Our target was a response regulator receiver protein from Paenibacillus, possibly just one domain of it. The site lay across helices and adjoining loops, where hydrophobic side chains sat among arginines.

The target sequence was: MEKQQDTILISAPTKAGEAFIRQLLLREIPFAVLANNPAEGERASRLGCKDVIMIDTRDEQTWVLPERPIGKVFLFENSLNLCCRYLRICRTWTSASIYVITNSGNPRLIYRGLGADVVLHTNHDRVDFLIAALLD

The starting antibody Fv was: VH: EVQLVQSGAEVKKPGSSVKVSCKASGGSSSNLYISWVRQAPGQGLEWMGVILSQFGFTNYAQKFQGRVTITADESTSTAYMELSSLRSEDTAVYYCARINASDNSVTFDYWGQGTLVTVSS VL: NFMLTQPHSVSESPGKTVTISCTRSSGSIRSTTVQWYQQRPGSAPTTVIYENNKRASGVPDRFSGSIDSSSNSASLTISGLKTEDEADYYCQSLQVPGLITVFGGGTKLTVL

Predicted complex (target, then binder):
């Protein structure tokens, strides 16, 4: 298939997510950030994110396919309900791998059933291992 | 111990709808993770669909798409299955079952007693 | 999308051993686990085997489950058959994504 600059998409309401964003910024890897309210959008801007996609996850009429190809998605779970809504949305936007990073006790099969390809249970903020996933 | 108690048997006419209830008790959570499975006389088990109430997630077997609706009321710990446009081949025992999900498995660990729905003219 | 195929019926004498097969039509039998359910007439099914080879609580150790990757199948084996083992047996697996449950067609076990 044609090599395109598919947009890496990140929801990062957690400290692990912020650490991942900082790693991408350091490496000059382009990405977009999902934000579900203005405060999250402002938080992303304060981290240095230039590309923010605003989504009202409670209003399905706003779940418009972005006008760019979406690649890999990294969802850092802060809220189960929000993470699940992002999964439902992003699964319709991309066939690329969707990663869920969570410290909850929910079984991996639940997230996989909702559309995740990879579920990573972690209780720390280290994210260097996720950079390797970008190369795949 | 979880118990699943279903509504009583029903006799229905072709073209009508049926709504079967499934009340969960004895569990430690308000989460309703319920599948519906039916069994026609002398036949095997047929999966109809699943609800994960906490996630707002439902899915249905393709055969029933457009005719089945599965809902839950977490305040009463009750799941519902409604099947519309009934036909004689919908005559079956309808079971609800609680699913137990692990990293690699969905197991139906508790089953309701079954609800006989008879569709006849 | 896949199917699970079981023999329609098997029969064997008390004290003997029976094996019920469950063959997956596409994709690996190991992609998710296989469960086995027992159903006696007039009753709801009950779990006998989960996660391929684990016995549910209260199930005698003469029930065992196994997976064979080369034939893409699962098996339920019942040794030391007793008359109370006479029932219908169903295998079950899962299609992901979607959490779609797949049952085998069921096997009637007769103990003569």

Nothing here was measured in a laboratory: structures and binding effects alike were computed. Residues were numbered sequentially along each chain, and I'll label the antibody's as heavy-chain or light-chain. Each mutant was compared with the reference, the best design up to that point.

We began in CDR-H3, with heavy-chain Asp103 to Tyr. The aspartate lay against target Arg108, forming a salt bridge with it and a hydrogen bond to its backbone. Computed binding went down sharply, and the replacement was dropped. The mutant could not be placed with confidence, so I can only suggest that a bulky, neutral ring suited this polar spot poorly.

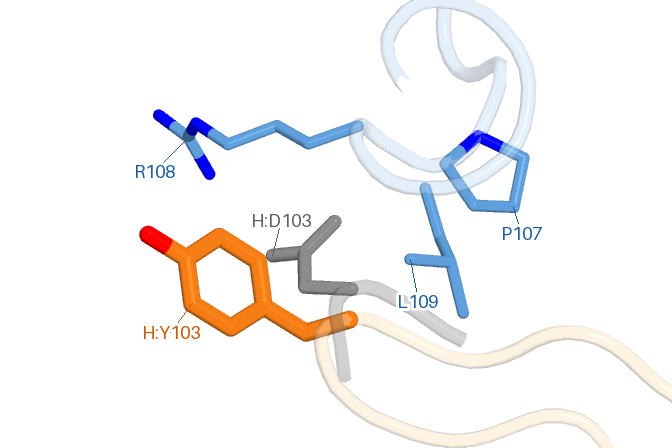
Heavy-chain Asp103 to Tyr is laid onto the earlier pose, with the old side chain gray, the new one orange, and target Pro107, Arg108 and Leu109 blue. Here and below, any dashes link polar atoms that lie close in one sampled model; a bond that most other predictions lack is treated as absent in the text.

Next came heavy-chain Asn104 to Gln, where the asparagine grazed target Leu109 and Arg112. Predicted binding was essentially unchanged, so the reference stayed. Glutamine brushed only Leu109, and heavy-chain Asp103 lost its salt bridge to target Arg108, hinting that this charge pairing was not indispensable.

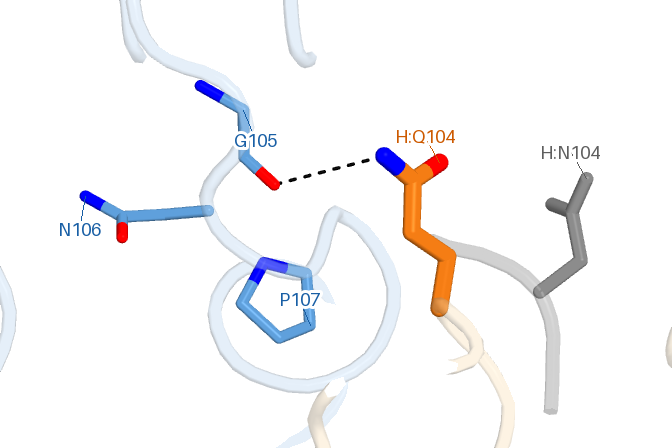
Heavy-chain Asn104 to Gln appears near target Gly105, Asn106 and Pro107, with the old binder laid onto the new pose.

Heavy-chain Gly56 to Asp was then paired with light-chain Leu99 to Phe. The glycine, in CDR-H2, had no consistent partner, while the leucine, in CDR-L3, rested on target Gly113. This mutant scored above the reference and took its place. The aspartate made a backbone hydrogen bond with target Arg88, and the phenylalanine spread over target Leu109, Ile110, Gly113 and Leu114. Either the polar link or the broader hydrophobic cover could have helped.

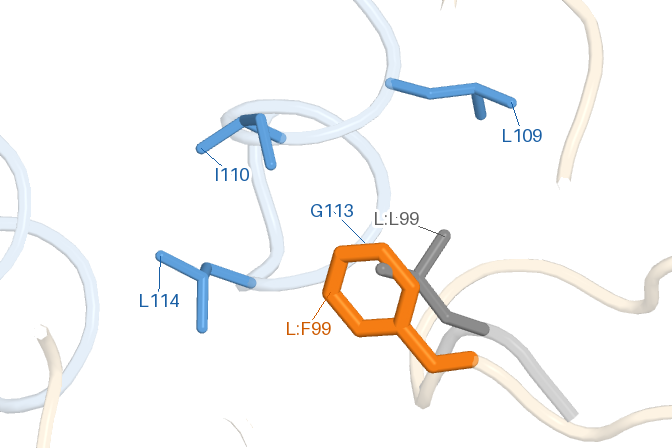
Light-chain Leu99 to Phe is shown with target Leu109, Ile110, Gly113 and Leu114.

On that background, light-chain Val96 to Ala shortened a side chain that leaned on target Arg112. Computed binding held about level, and valine was retained. Alanine only skimmed target Leu109 and Arg112, so close packing against that arginine apparently contributed little.

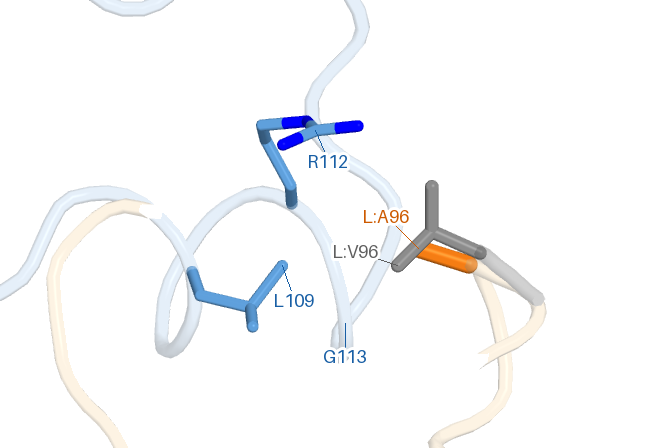
Light-chain Val96 to Ala is shown beside target Leu109, Arg112 and Gly113.

Back in CDR-H3, heavy-chain Ser102 to Glu changed a residue in light contact with target Pro107, Arg108 and Leu109. The replacement was computed to be highly unfavorable and was discarded. Glutamate found no lasting partner, and contacts shifted elsewhere. Heavy-chain Phe55 left target Leu80 and Leu114, and heavy-chain Asp103 lost its hydrogen bond to the target Arg108 backbone, while the light chain gained contacts with target Leu109, Arg112 and Gly113. The longer side chain may have nudged the antibody out of position.

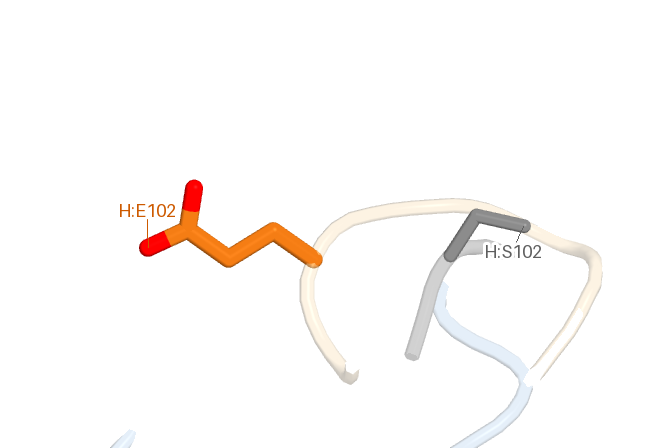
Heavy-chain Ser102 to Glu is shown with the old binder laid onto the new pose and no target residue near enough to draw.

Another mutant combined heavy-chain Ser102 to Arg with light-chain Gly98 to Tyr. The serine skirted target Pro107 through Leu109, and the glycine shared a backbone-to-backbone hydrogen bond with target Gly113. Predicted binding was greatly reduced, and neither was kept. Yet the arginine's backbone bonded to that of target Leu109, while tyrosine preserved the Gly113 bond and reached target Arg91. These contacts did not explain the loss, though large residues may have strained loops that had held small ones.

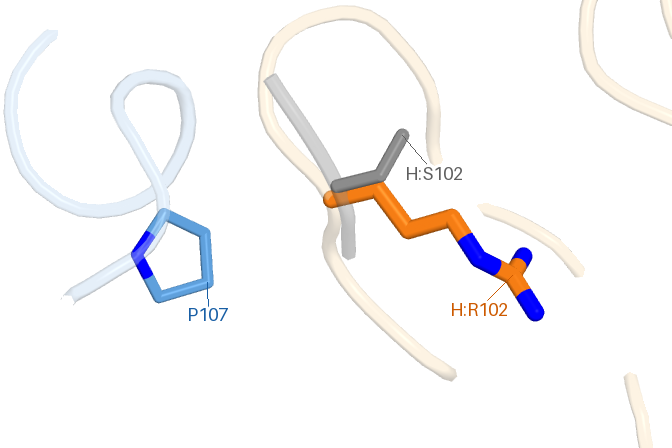
Heavy-chain Ser102 to Arg is shown next to target Pro107.

With heavy-chain Ser105 to Val, we came to a residue that only just reached target Leu109. The mutant scored below the reference and was set aside. Valine made the same faint contact, leaving no clear cause at the interface. Perhaps the loop preferred a small polar residue to a branched hydrophobic one.

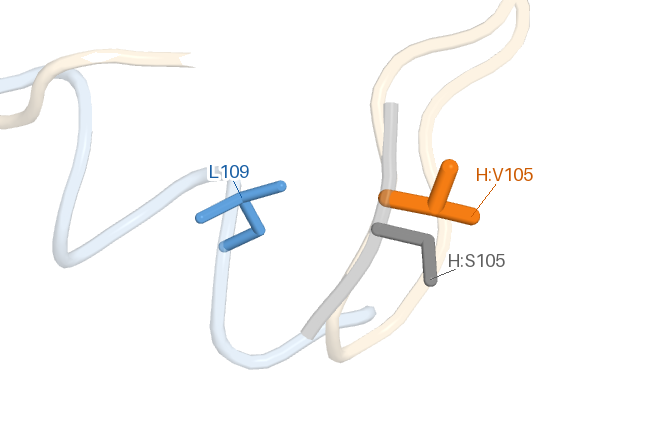
Heavy-chain Ser105 to Val is shown with target Leu109.

Heavy-chain Gln54 to Phe arrived together with light-chain Pro97 to Thr. The glutamine hydrogen-bonded to target Asn81, and the proline lightly touched target Arg112, Gly113 and Gly115. The pair was predicted to destabilize the complex and went no further. Phenylalanine lay against target Leu80 and Asn81 without the hydrogen bond, threonine grazed Arg112 and Gly113, and light-chain Val96 gained packing on target Leu109. Losing the polar bond, or proline's rigidity, may have outweighed the added packing.

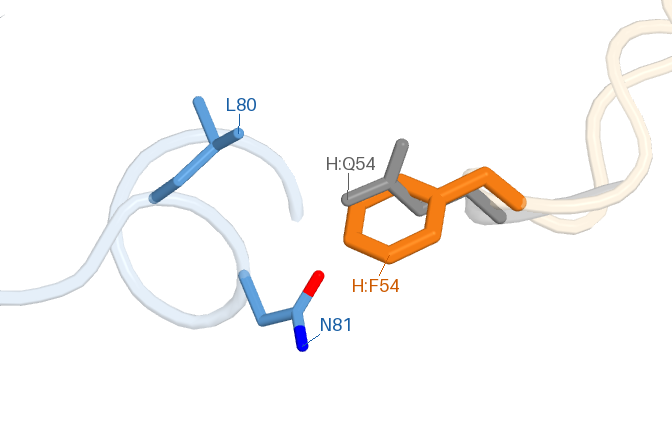
Heavy-chain Gln54 to Phe is shown beside target Leu80 and Asn81.

Heavy-chain Asn104 to Glu revisited the asparagine that brushed target Leu109 and Arg112. It was computed to be roughly neutral, and the reference stood. Like glutamine, glutamate merely grazed Leu109. It formed no salt bridge with Arg112, a reminder that opposite charges need suitable geometry to pair.

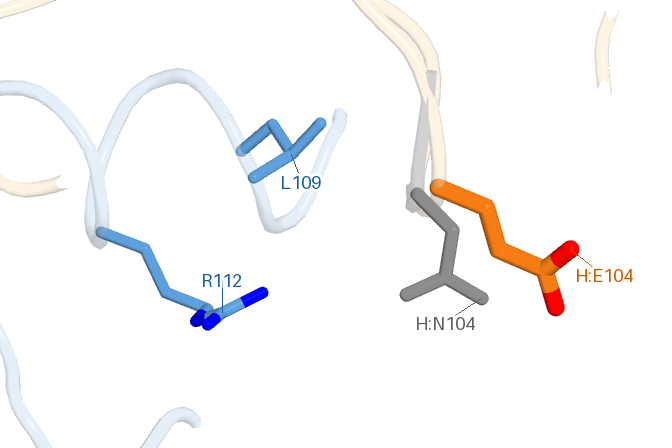
Heavy-chain Asn104 to Glu is shown with target Leu109 and Arg112.

Then came light-chain Leu94 to Val, at a position packed against target Leu109. Computed binding went up, and this mutant became the reference. Valine itself hardly touched Leu109, but light-chain Val96 now settled against both that leucine and target Gly113. Trimming one side chain plausibly let the neighboring part of the loop sit closer.

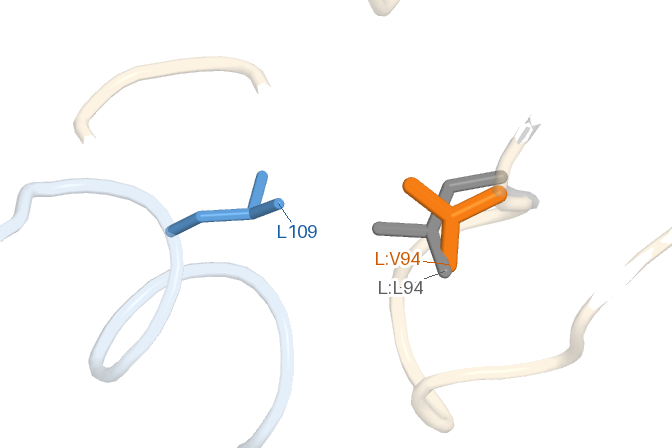
Light-chain Leu94 to Val is shown next to target Leu109.

From there, heavy-chain Asp56 to Gly and light-chain Phe99 to Leu restored two starting residues. The aspartate by now had a salt bridge to target Arg85 as well as its backbone bond with Arg88, and the phenylalanine covered target Ile110, Gly113 and Leu114. Predicted binding was reduced, so the reference held. Glycine kept the backbone bond but not the salt bridge, leucine reached only Gly113, and light-chain Val96 slipped off that same residue. This supported the earlier pair without separating their contributions.

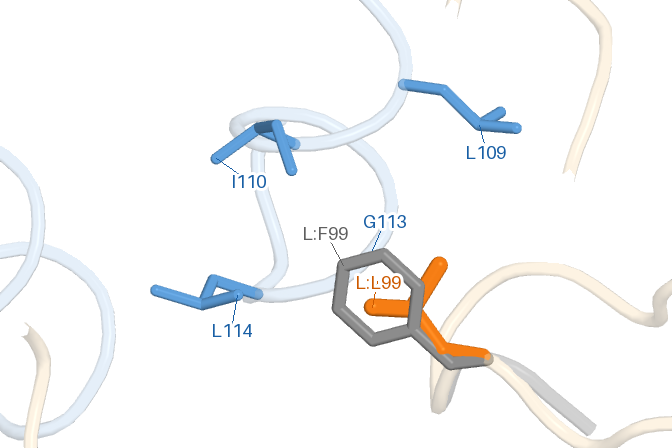
Light-chain Phe99 to Leu is shown with target Leu109, Ile110, Gly113 and Leu114.

Light-chain Phe99 to Leu was also tried with heavy-chain Asn104 to Asp. In this reference the asparagine hydrogen-bonded to target Arg112, while the ring lay over target Ile110, Gly113 and Leu114. The mutant scored far below the reference and was dropped. Aspartate lost the hydrogen bond and only skimmed target Leu109. Leucine again met just Gly113, which light-chain Val96 no longer packed against. Both the polar and the hydrophobic losses may have mattered.

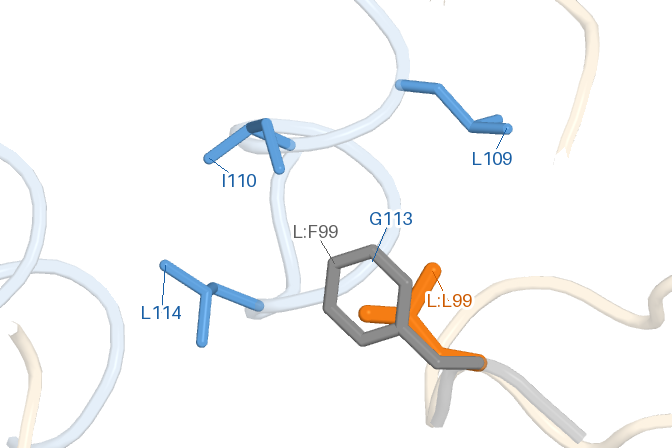
Target Leu109, Ile110, Gly113 and Leu114 are drawn around light-chain Phe99 to Leu.

The next mutant joined heavy-chain Asp103 to Tyr with light-chain Val96 to Tyr. The aspartate held target Arg108 by side chain and backbone, and the valine contacted target Leu109, Arg112 and Gly113. Together they were predicted to destabilize the complex severely, and neither was carried forward. No reliable pose emerged. The heavy-chain tyrosine had fared badly alone and might have accounted for this, leaving the light-chain tyrosine's effect unknown.

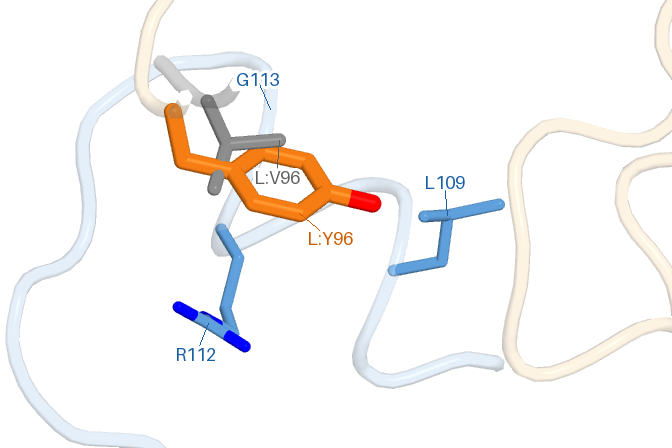
Light-chain Val96 to Tyr is shown beside target Leu109, Arg112 and Gly113.

Heavy-chain Phe55 to Trp was combined with heavy-chain Asp103 to Glu. The phenylalanine nestled among target Leu80, Cys84, Ile110 and Leu114, with a backbone hydrogen bond to Arg88, and the aspartate engaged target Arg108 as before. Computed binding went down steeply, leaving the reference in place. Tryptophan retained those contacts and added a hydrogen bond to target Asn81. Glutamate kept the packing and salt bridge, but traded the bond to Arg108's backbone for a backbone-to-backbone bond with target Leu109. That trade, or crowding by the larger ring, might have been responsible, though the contacts gave no firm answer.

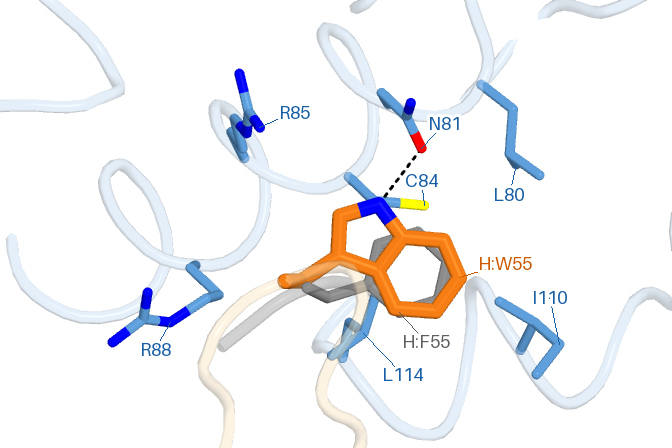
Heavy-chain Phe55 to Trp is shown among target Leu80, Asn81, Cys84, Arg85, Arg88, Ile110 and Leu114.

Heavy-chain Gln54 to His altered the residue that lay against target Asn81 and hydrogen-bonded to it. This was computed to be unfavorable, and glutamine stayed. Histidine kept a hydrogen bond but lost the packing, the reverse of phenylalanine earlier. A flexible amide may have been better able than either ring to provide both.

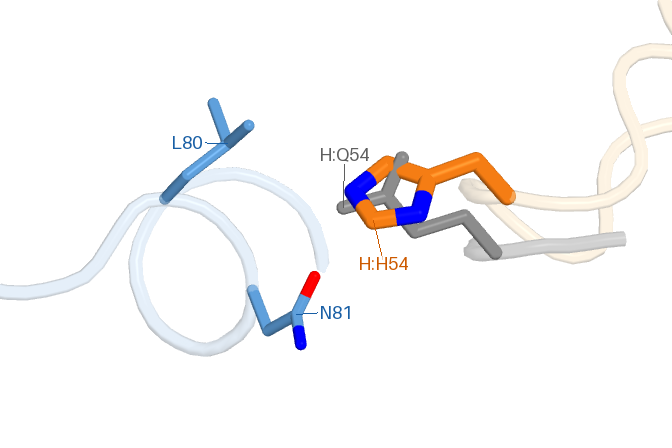
Heavy-chain Gln54 to His is shown with target Leu80 and Asn81.

The best design overall therefore carried heavy-chain Gly56 to Asp, light-chain Leu94 to Val and light-chain Leu99 to Phe. Its predicted binding was greatly improved over the start, with moderate confidence in the modelled interface.

Its sequence was: VH: EVQLVQSGAEVKKPGSSVKVSCKASGGSSSNLYISWVRQAPGQGLEWMGVILSQFDFTNYAQKFQGRVTITADESTSTAYMELSSLRSEDTAVYYCARINASDNSVTFDYWGQGTLVTVSS VL: NFMLTQPHSVSESPGKTVTISCTRSSGSIRSTTVQWYQQRPGSAPTTVIYENNKRASGVPDRFSGSIDSSSNSASLTISGLKTEDEADYYCQSVQVPGFITVFGGGTKLTVL

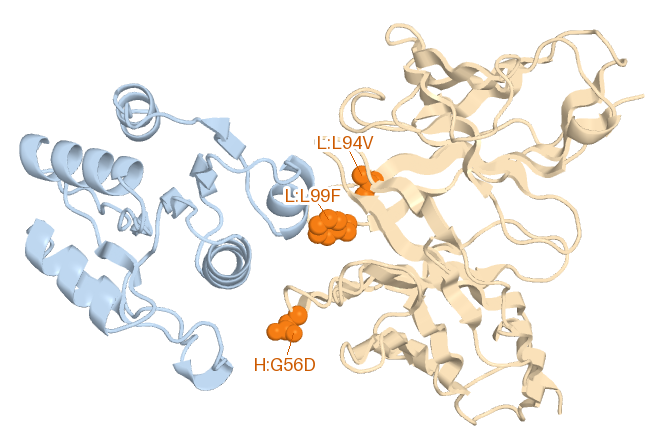
The whole final complex shows the target in pale blue, the antibody in pale orange, and side chains that differ from the start as orange spheres.

So what did this target want? The predictions favored hydrophobic cover over target Leu80, Leu109, Ile110 and Leu114, supplied by heavy-chain Phe55, Phe57, Ala101 and Val106 and by light-chain Phe99 and Val96, although alanine was tolerated at the latter. At light-chain position 94, they preferred valine to leucine.

Around that core, they favored well-placed polar groups: heavy-chain Gln54 at target Asn81, heavy-chain Asp56 at target Arg85 and Arg88, and heavy-chain Asp103 reaching the backbone of target Arg108. Heavy-chain Asp56 and light-chain Phe99 earned their support as a pair. Heavy-chain Asn104 accepted glutamine or glutamate, at least before it bonded to target Arg112.

The predictions argued against rings at heavy-chain positions 54 and 103, and against enlarging heavy-chain Ser102 or Ser105. More tentatively, since these came only in pairs, they disfavored tryptophan at heavy-chain 55, glutamate at heavy-chain 103 and tyrosine at light-chain 98. Even among so many arginines, adding an acidic side chain brought no predicted gain where it found no partner.